The binder covered a surface of archease, from a bacterium of the Terrabacteria group, made up of a helix bearing aromatic and acidic side chains and the strands and loops beside it. All structures and outcomes here came from computer prediction, with no assay behind them.

Target sequence: MRTNPGGYRTFDHTADIGLEAWGPTLAEALRAAADGLQALLVRAGPVRERVRRKFNVRAPDVAALTVAWLNELIFAFDVDFLVFRRFEVRAAAPTELTALGYGETVDRSRHQVGTAVKAATYHDLVVAVDPATTRIRVVLDV

Starting design, a 68-residue minibinder: SYFERIKKGIEKADSETQAELVYDKAKRLKEDGGYKDESDPELKISAEEAEELYELAKKKLEEILKKQ

Predicted starting complex, target first:
């Protein structure tokens, strides 16, 4: 059974793109943010689950963790050409996450490559952790 | 470093898709005169580094297309 509690959306930000993501927990909001980033990297074409990539990310606070997480995904695309169909994310603390990404190497015969993302940034960054919801707003340098 | 990350992607590219992606990225970096993120100064590529990445990516793409 597949469930994706949380959501995301993108928005224009000057010459860059903004990403908002949310979920009932920090882990689900971080997963939703990763999903939103993947939707920017691959505009169309189904992503298969051919490979699994493990991520371990540590940072001094939840804002830094969010930026580091998204930058790890951008690095996976830049260095290993990986795009992901889905993620499993665990965040037991605001300073550490572990995740599994399920995806494949991008291939223009099956995927329409979307926005070239340079980095996730701290510009206008919001990570609001409340008891019922976590909300993320991040600007992506494109 | 960001430079070393992009360079590693260029070195690892081994398909037409991958070579085109690293070429497009490096060309954009060269056209922009490098890269600098004011919110994270460690994400920096100088204009000279961008030229180097562009030449490497161009060579990689030519090599991949020649083998087709």
């Amino acid at each position: 059974m597949r469930t994706n509690p949380g959501g995301y959306r993108t928005f224009d930000h000057t010459a860059d793109i903004g990403l908002e993501a949310w979920g009932p927990t920090l882990a689900e909001a971080l997963r939703a943010a990763a999903d939103g980033l993947q939707a920017l990297l691959v505009r169309a074409g189904p992503v298969r689950e051919r490979v699994r990539r493990k991520f371990n990310v540590r940072a001094p606070d939840v804002a830094a963790l969010t930026v580091a997480w998204l930058n790890e995904l951008i690095f996976a695309f830049d260095v290993d050409f990986l795009v992901f169909r889905r993620f499993e994310v665990r965040a037991a603390a605001p300073t550490e996450l572990t995740a599994l990404g399920y995806g494949e190497t991008v291939d223009r015969s099956r995927h329409q490559v979307g926005t070239a993302v340079k980095a996730a940034t701290y510009h206008d960054l919001v990570v609001a952790v409340d008891p019922a919801t976590t909300r993320i707003r991040v600007v992506l340098d494109v | 470093s960001y430079f070393e990350r992009i360079k590693k992607g260029i070195e690892k590219a081994d398909s037409e898709t991958q070579a085109e992606l690293v070429y497009d990225k490096a060309k954009r970096l060269k056209e922009d005169g490098g890269y600098k993120d004011e919110s994270d100064p460690e994400l920096k590529i100088s204009a000279e580094e961008a030229e180097e990445l562009y030449e490497l990516a161009k060579k990689k793409l030519e090599e991949i297309l020649k083998k087709q």

The binder's first helix lay against the target's Phe75 to Asp80. Its second helix ran past the target's Phe81, Arg108 and Lys118, and the following loop reached the target's Tyr122 and Asp141. Every swap was made in the binder, and each design was built from, and compared with, the best design so far.

## Design 1: L21I/K25P

L21I/K25P, both in the second helix, was disfavored by the calculation. Leu21 had packed against the target's Arg108 and Val113, whereas isoleucine met Phe77, Phe81 and Val106. Pro25 gave up the lysine's salt bridge to the target's Asp78. Proline also tends to disrupt helices, making it a plausible culprit, though the swaps were not separated.

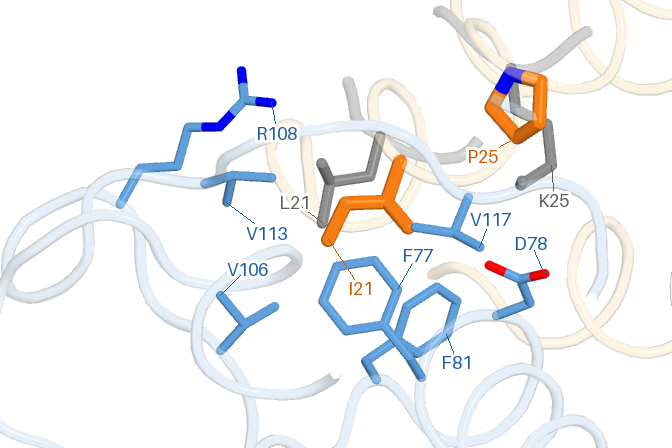
L21I/K25P near the target's Phe77, Asp78, Phe81 and Arg108, with old side chains gray, new ones orange and target residues blue. Throughout, dashed lines are the polar contacts of just the one model drawn; some don't hold up in repeat predictions, and the text doesn't count them.

## Design 2: Q18N

Q18N, in the second helix, brought a large predicted loss. Both amides packed against the target's Phe81, so the contacts did not explain it. Asparagine is shorter and less suited to helices than glutamine, which may have mattered.

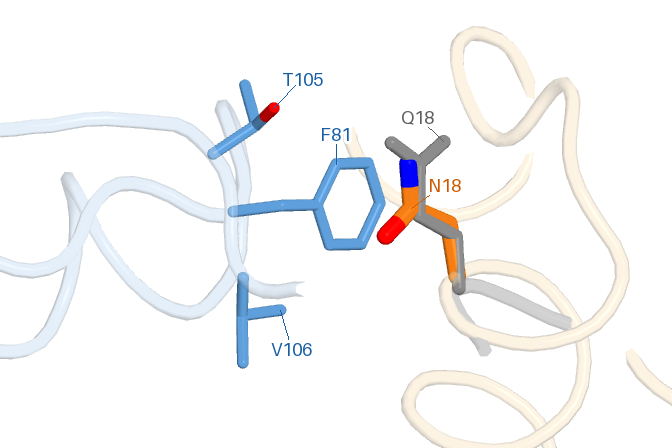
Q18N beside the target's Phe81, Thr105 and Val106.

## Design 3: V22I/D32Q

With V22I/D32Q, again in the second helix, the modelled interface deteriorated. Position 22 stayed against the target's Phe81, while Asp32's salt bridge to the target's Lys118 became a hydrogen bond from neutral glutamine. Losing the charge pair was the likelier cause, but this design alone could not show it.

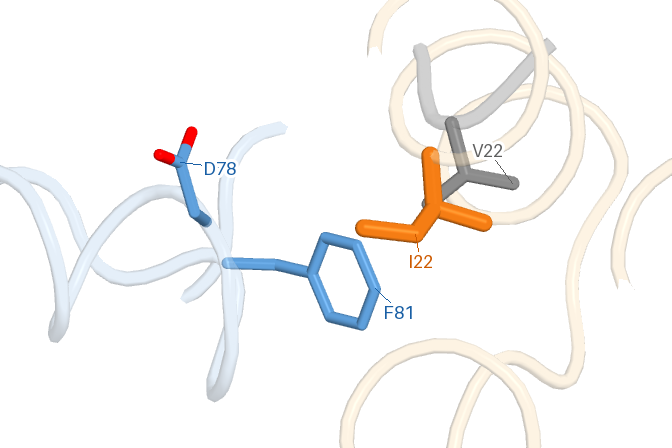
V22I with the target's Asp78 and Phe81.

## Design 4: I6Q/L21A

The calculation disfavored I6Q/L21A, one swap in each helix. Gln6 hydrogen-bonded to the target's Asp78, where isoleucine had made no lasting contact. Ala21 only grazed the target's Phe77, losing leucine's packing on Arg108 and Val113, and the binder's Tyr35 lost its hydrogen bond to the target's Asp141. These losses may have outweighed the new polar contact.

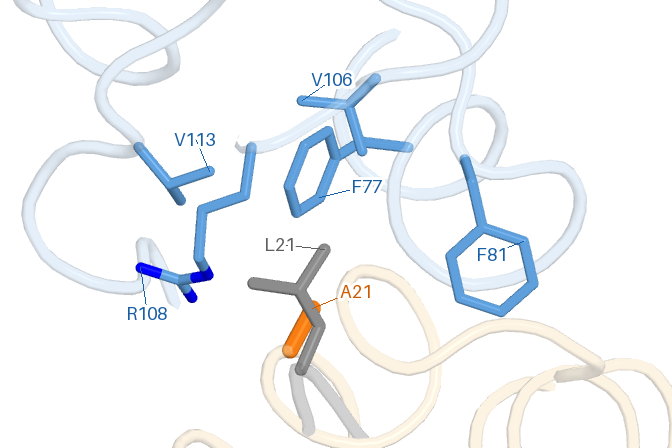
L21A among the target's Phe77, Arg108 and Val113.

## Design 5: T17R/R28V

T17R/R28V, in the second helix, was strongly disfavored, and the binder could not be placed reliably. Thr17 had nestled against the target's Val106 to Arg108, hydrogen-bonding to the Arg108 backbone, and Arg28 had bonded to the backbone of the target's Val142. Arginine at 17 might crowd that loop and repel Arg108, while valine's side chain cannot hydrogen-bond. Either could have been responsible.

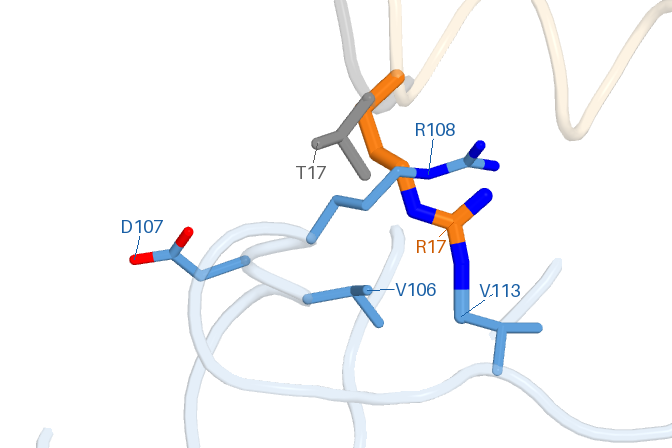
T17R by the target's Val106, Asp107 and Arg108.

## Design 6: D24E

D24E, in the second helix, gave a predicted gain and became the best design so far. Both acids formed a salt bridge with the target's Arg108, so no new contact accounted for the change. Glutamate's longer reach may have eased the pairing, and it generally suits helices better than aspartate.

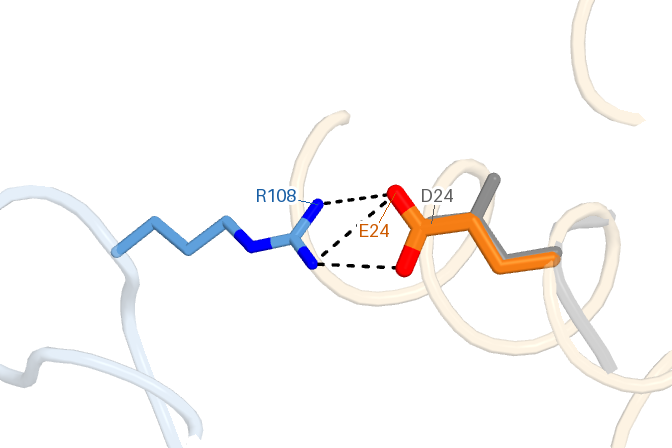
D24E facing the target's Arg108.

## Design 7: I6L/D40N

I6L/D40N, in the first helix and the loop respectively, improved the modelled interface, and both swaps were carried forward. Leu6 packed on the target's Asp78, as Ile6 had in the preceding model. Asn40 settled against the target's Tyr122, where aspartate had found no stable partner, perhaps because a neutral amide is easier to shield from water. The binder's Lys25 also gained a hydrogen bond to the backbone of the target's Val117. Neither swap could be credited alone.

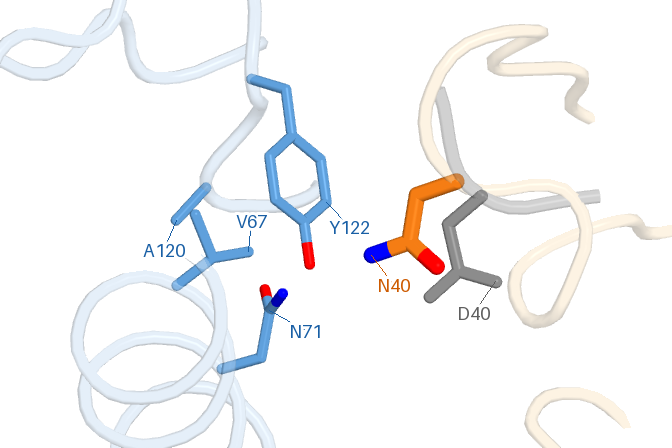
D40N near the target's Asn71, Ala120 and Tyr122.

## Design 8: L21I/L43I

A large predicted loss followed L21I/L43I, in the second helix and the loop. Ile21 kept leucine's contact with the target's Phe77 but lost Val113. Ile43 left the target's Phe75 for Asn71 and Ala119. Isoleucine matches leucine in size but branches nearer the backbone, so shape probably mattered at one or both sites.

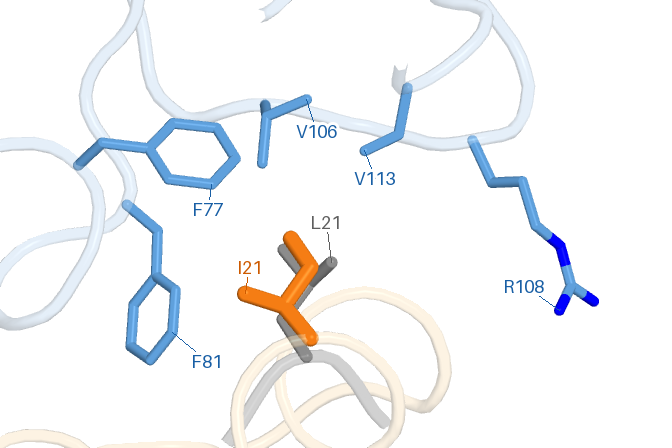
L21I with the target's Phe77 and Val113.

## Design 9: Y2E/Q18I

Y2E/Q18I, one swap in each helix, was heavily disfavored and left the binder's position uncertain. Tyr2 had packed on the target's Phe75 and hydrogen-bonded to the Lys118 backbone, while Gln18 had rested on the target's Phe81. Glutamate brought negative charge toward an acidic target helix, and isoleucine changed the shape offered to Phe81. Either may have hurt.

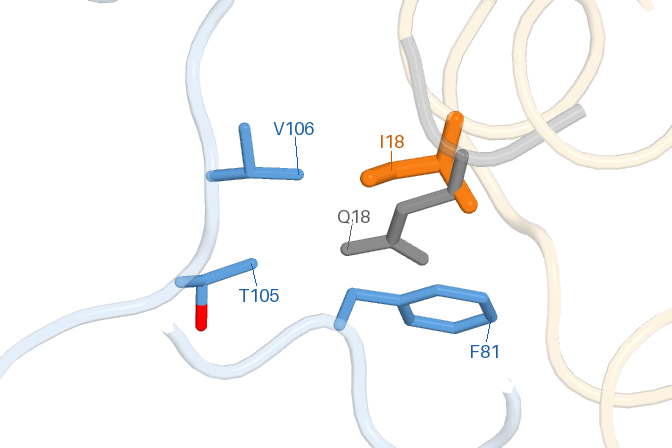
Q18I next to the target's Phe81, Thr105 and Val106.

## Design 10: V22I

V22I alone left the prediction essentially unchanged and was not kept. This second-helix position still packed on the target's Phe81, evidently with room for another methyl group, although contacts elsewhere shifted. That tolerance pointed to D32Q as the cause of the loss in design 3, with the caveat that the background had since changed.

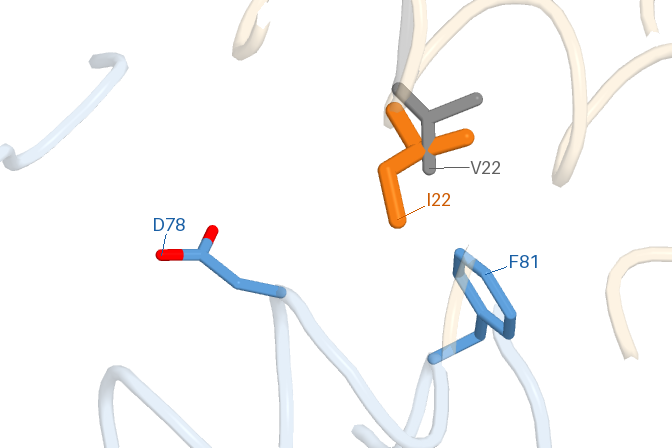
V22I alongside the target's Asp78 and Phe81.

## Design 11: K8A

The calculation was indifferent to K8A, in the first helix, and lysine stayed. Alanine lost the packing on the target's Val79, but the binder's Lys12 took up contact there. The hydrocarbon stem of a neighboring lysine may thus have compensated.

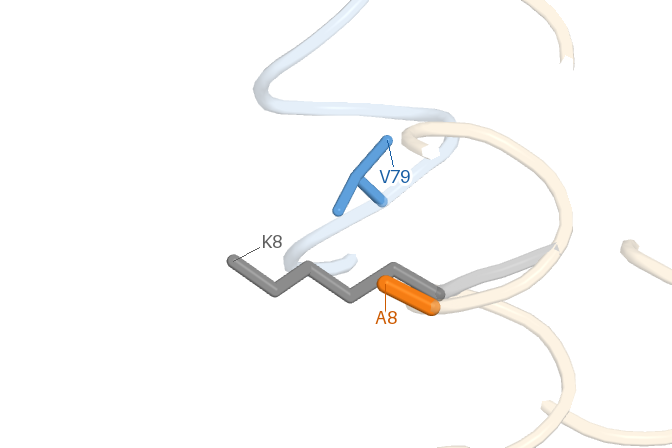
K8A near the target's Val79.

## Design 12: A13Q/Y35R

With A13Q/Y35R, each in a loop, the modelled interface deteriorated sharply, and no dependable arrangement emerged. Ala13 had sat against the target's Phe81, where glutamine might not fit. Tyr35 had packed on the target's Lys118 and Asp141 and hydrogen-bonded to the latter. Arginine could in principle pair with Asp141, but might also be repelled by Lys118. The two effects could not be separated.

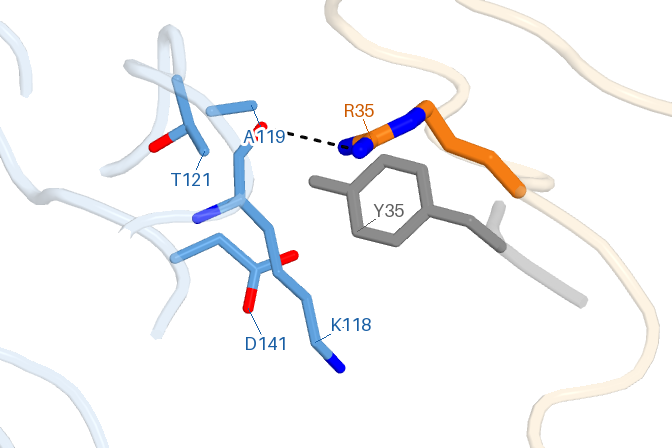
Y35R by the target's Lys118, Ala119 and Asp141.

## Design 13: Y2R

Y2R, at the start of the first helix, was favored by the calculation and carried forward. Arginine preserved tyrosine's packing on the target's Phe75 and its hydrogen bond to the Lys118 backbone, while the binder's Lys12 gained packing on the target's Val79 and Asp80. Arginine's flat, charged tip can lie against aromatic rings and may suit the acidic helix, though it formed no salt bridge here.

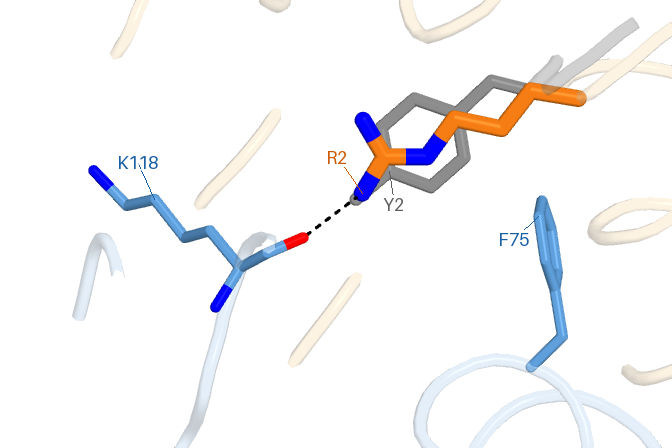
Y2R with the target's Phe75 and Lys118.

## Design 14: L6F/L43Y

L6F/L43Y, in the first helix and the loop, produced a large predicted loss. Both leucines had only brushed the target, whereas Phe6 packed on its Phe75 and Val79, and Tyr43 on its Ala68. The binder shifted, and although its Arg2 and Arg5 gained salt bridges, Arg2 lost the hydrogen bond to the target's Lys118 backbone. One or both rings may have been too bulky for the original fit.

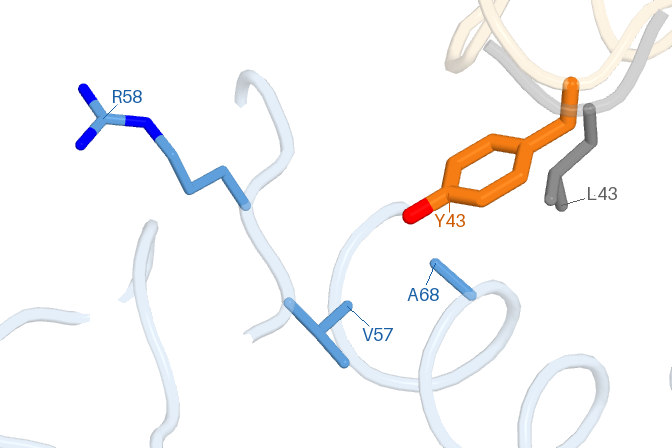
L43Y near the target's Val57, Arg58 and Ala68, with the old binder laid onto the new pose.

## Design 15: Q18L

The calculation disfavored Q18L, in the second helix. Leucine kept contact with the target's Phe81 and added Thr105, but the binder's Thr17 lost its packing on the target's Val106 and Asp107. Since shorter asparagine had also fared poorly, glutamine's combination of length and polar tip seemed to suit this site.

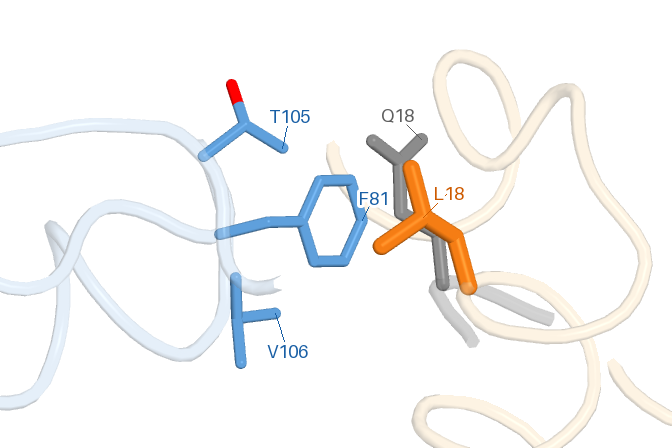
Q18L against the target's Phe81 and Thr105.

## Design 16: E20Q

E20Q, in the second helix, made no appreciable difference to the prediction and was not retained. The salt bridge to the target's Arg108 became a hydrogen bond. The charge may have been dispensable because the binder's Glu24 could still pair with that arginine.

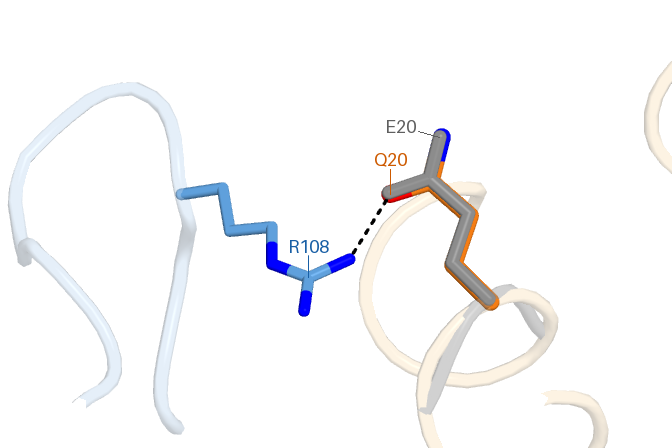
E20Q facing the target's Arg108.

## The resulting binder

Design 13 was the best overall, carrying Y2R/I6L/D24E/D40N. Its interface was confidently modelled and showed a large predicted gain over the start.

Its sequence: SRFERLKKGIEKADSETQAELVYEKAKRLKEDGGYKDESNPELKISAEEAEELYELAKKKLEEILKKQ

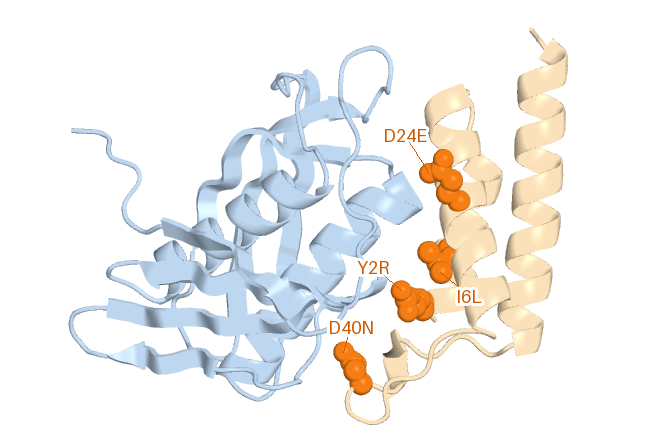
The final complex, with the target pale blue, the binder pale orange and side chains that differed from the start as orange spheres.

The clearest preferences came from single swaps. The predictions favored arginine at binder position 2, against the target's Phe75 and Lys118 backbone, and glutamate at 24, paired with the target's Arg108. At 18, on the target's Phe81, they favored glutamine over asparagine or leucine. They tolerated isoleucine at 22, alanine at 8 and glutamine at 20.

Paired swaps gave less certain guidance. The predictions favored Leu6 with Asn40, and keeping the binder residues that carried much of the remaining interface: small Ala13 on the target's Phe81, Thr17 on its Val106 to Arg108 loop, Leu21 on its Phe77 and Val113, and Lys25 paired with its Asp78. Around the target's Lys118 and C-terminus, they favored retaining the binder's hydrogen-bonding Arg28, acidic Asp32 and aromatic Tyr35.

The changes to avoid, as far as those pairs could show, were proline within the second helix, an acid at 2, large side chains at 13 or 17, isoleucine or alanine at 21, and aromatic rings at 6 and 43 together. Overall, the predictions favored modest adjustments that preserved the fit and complemented the target's charges.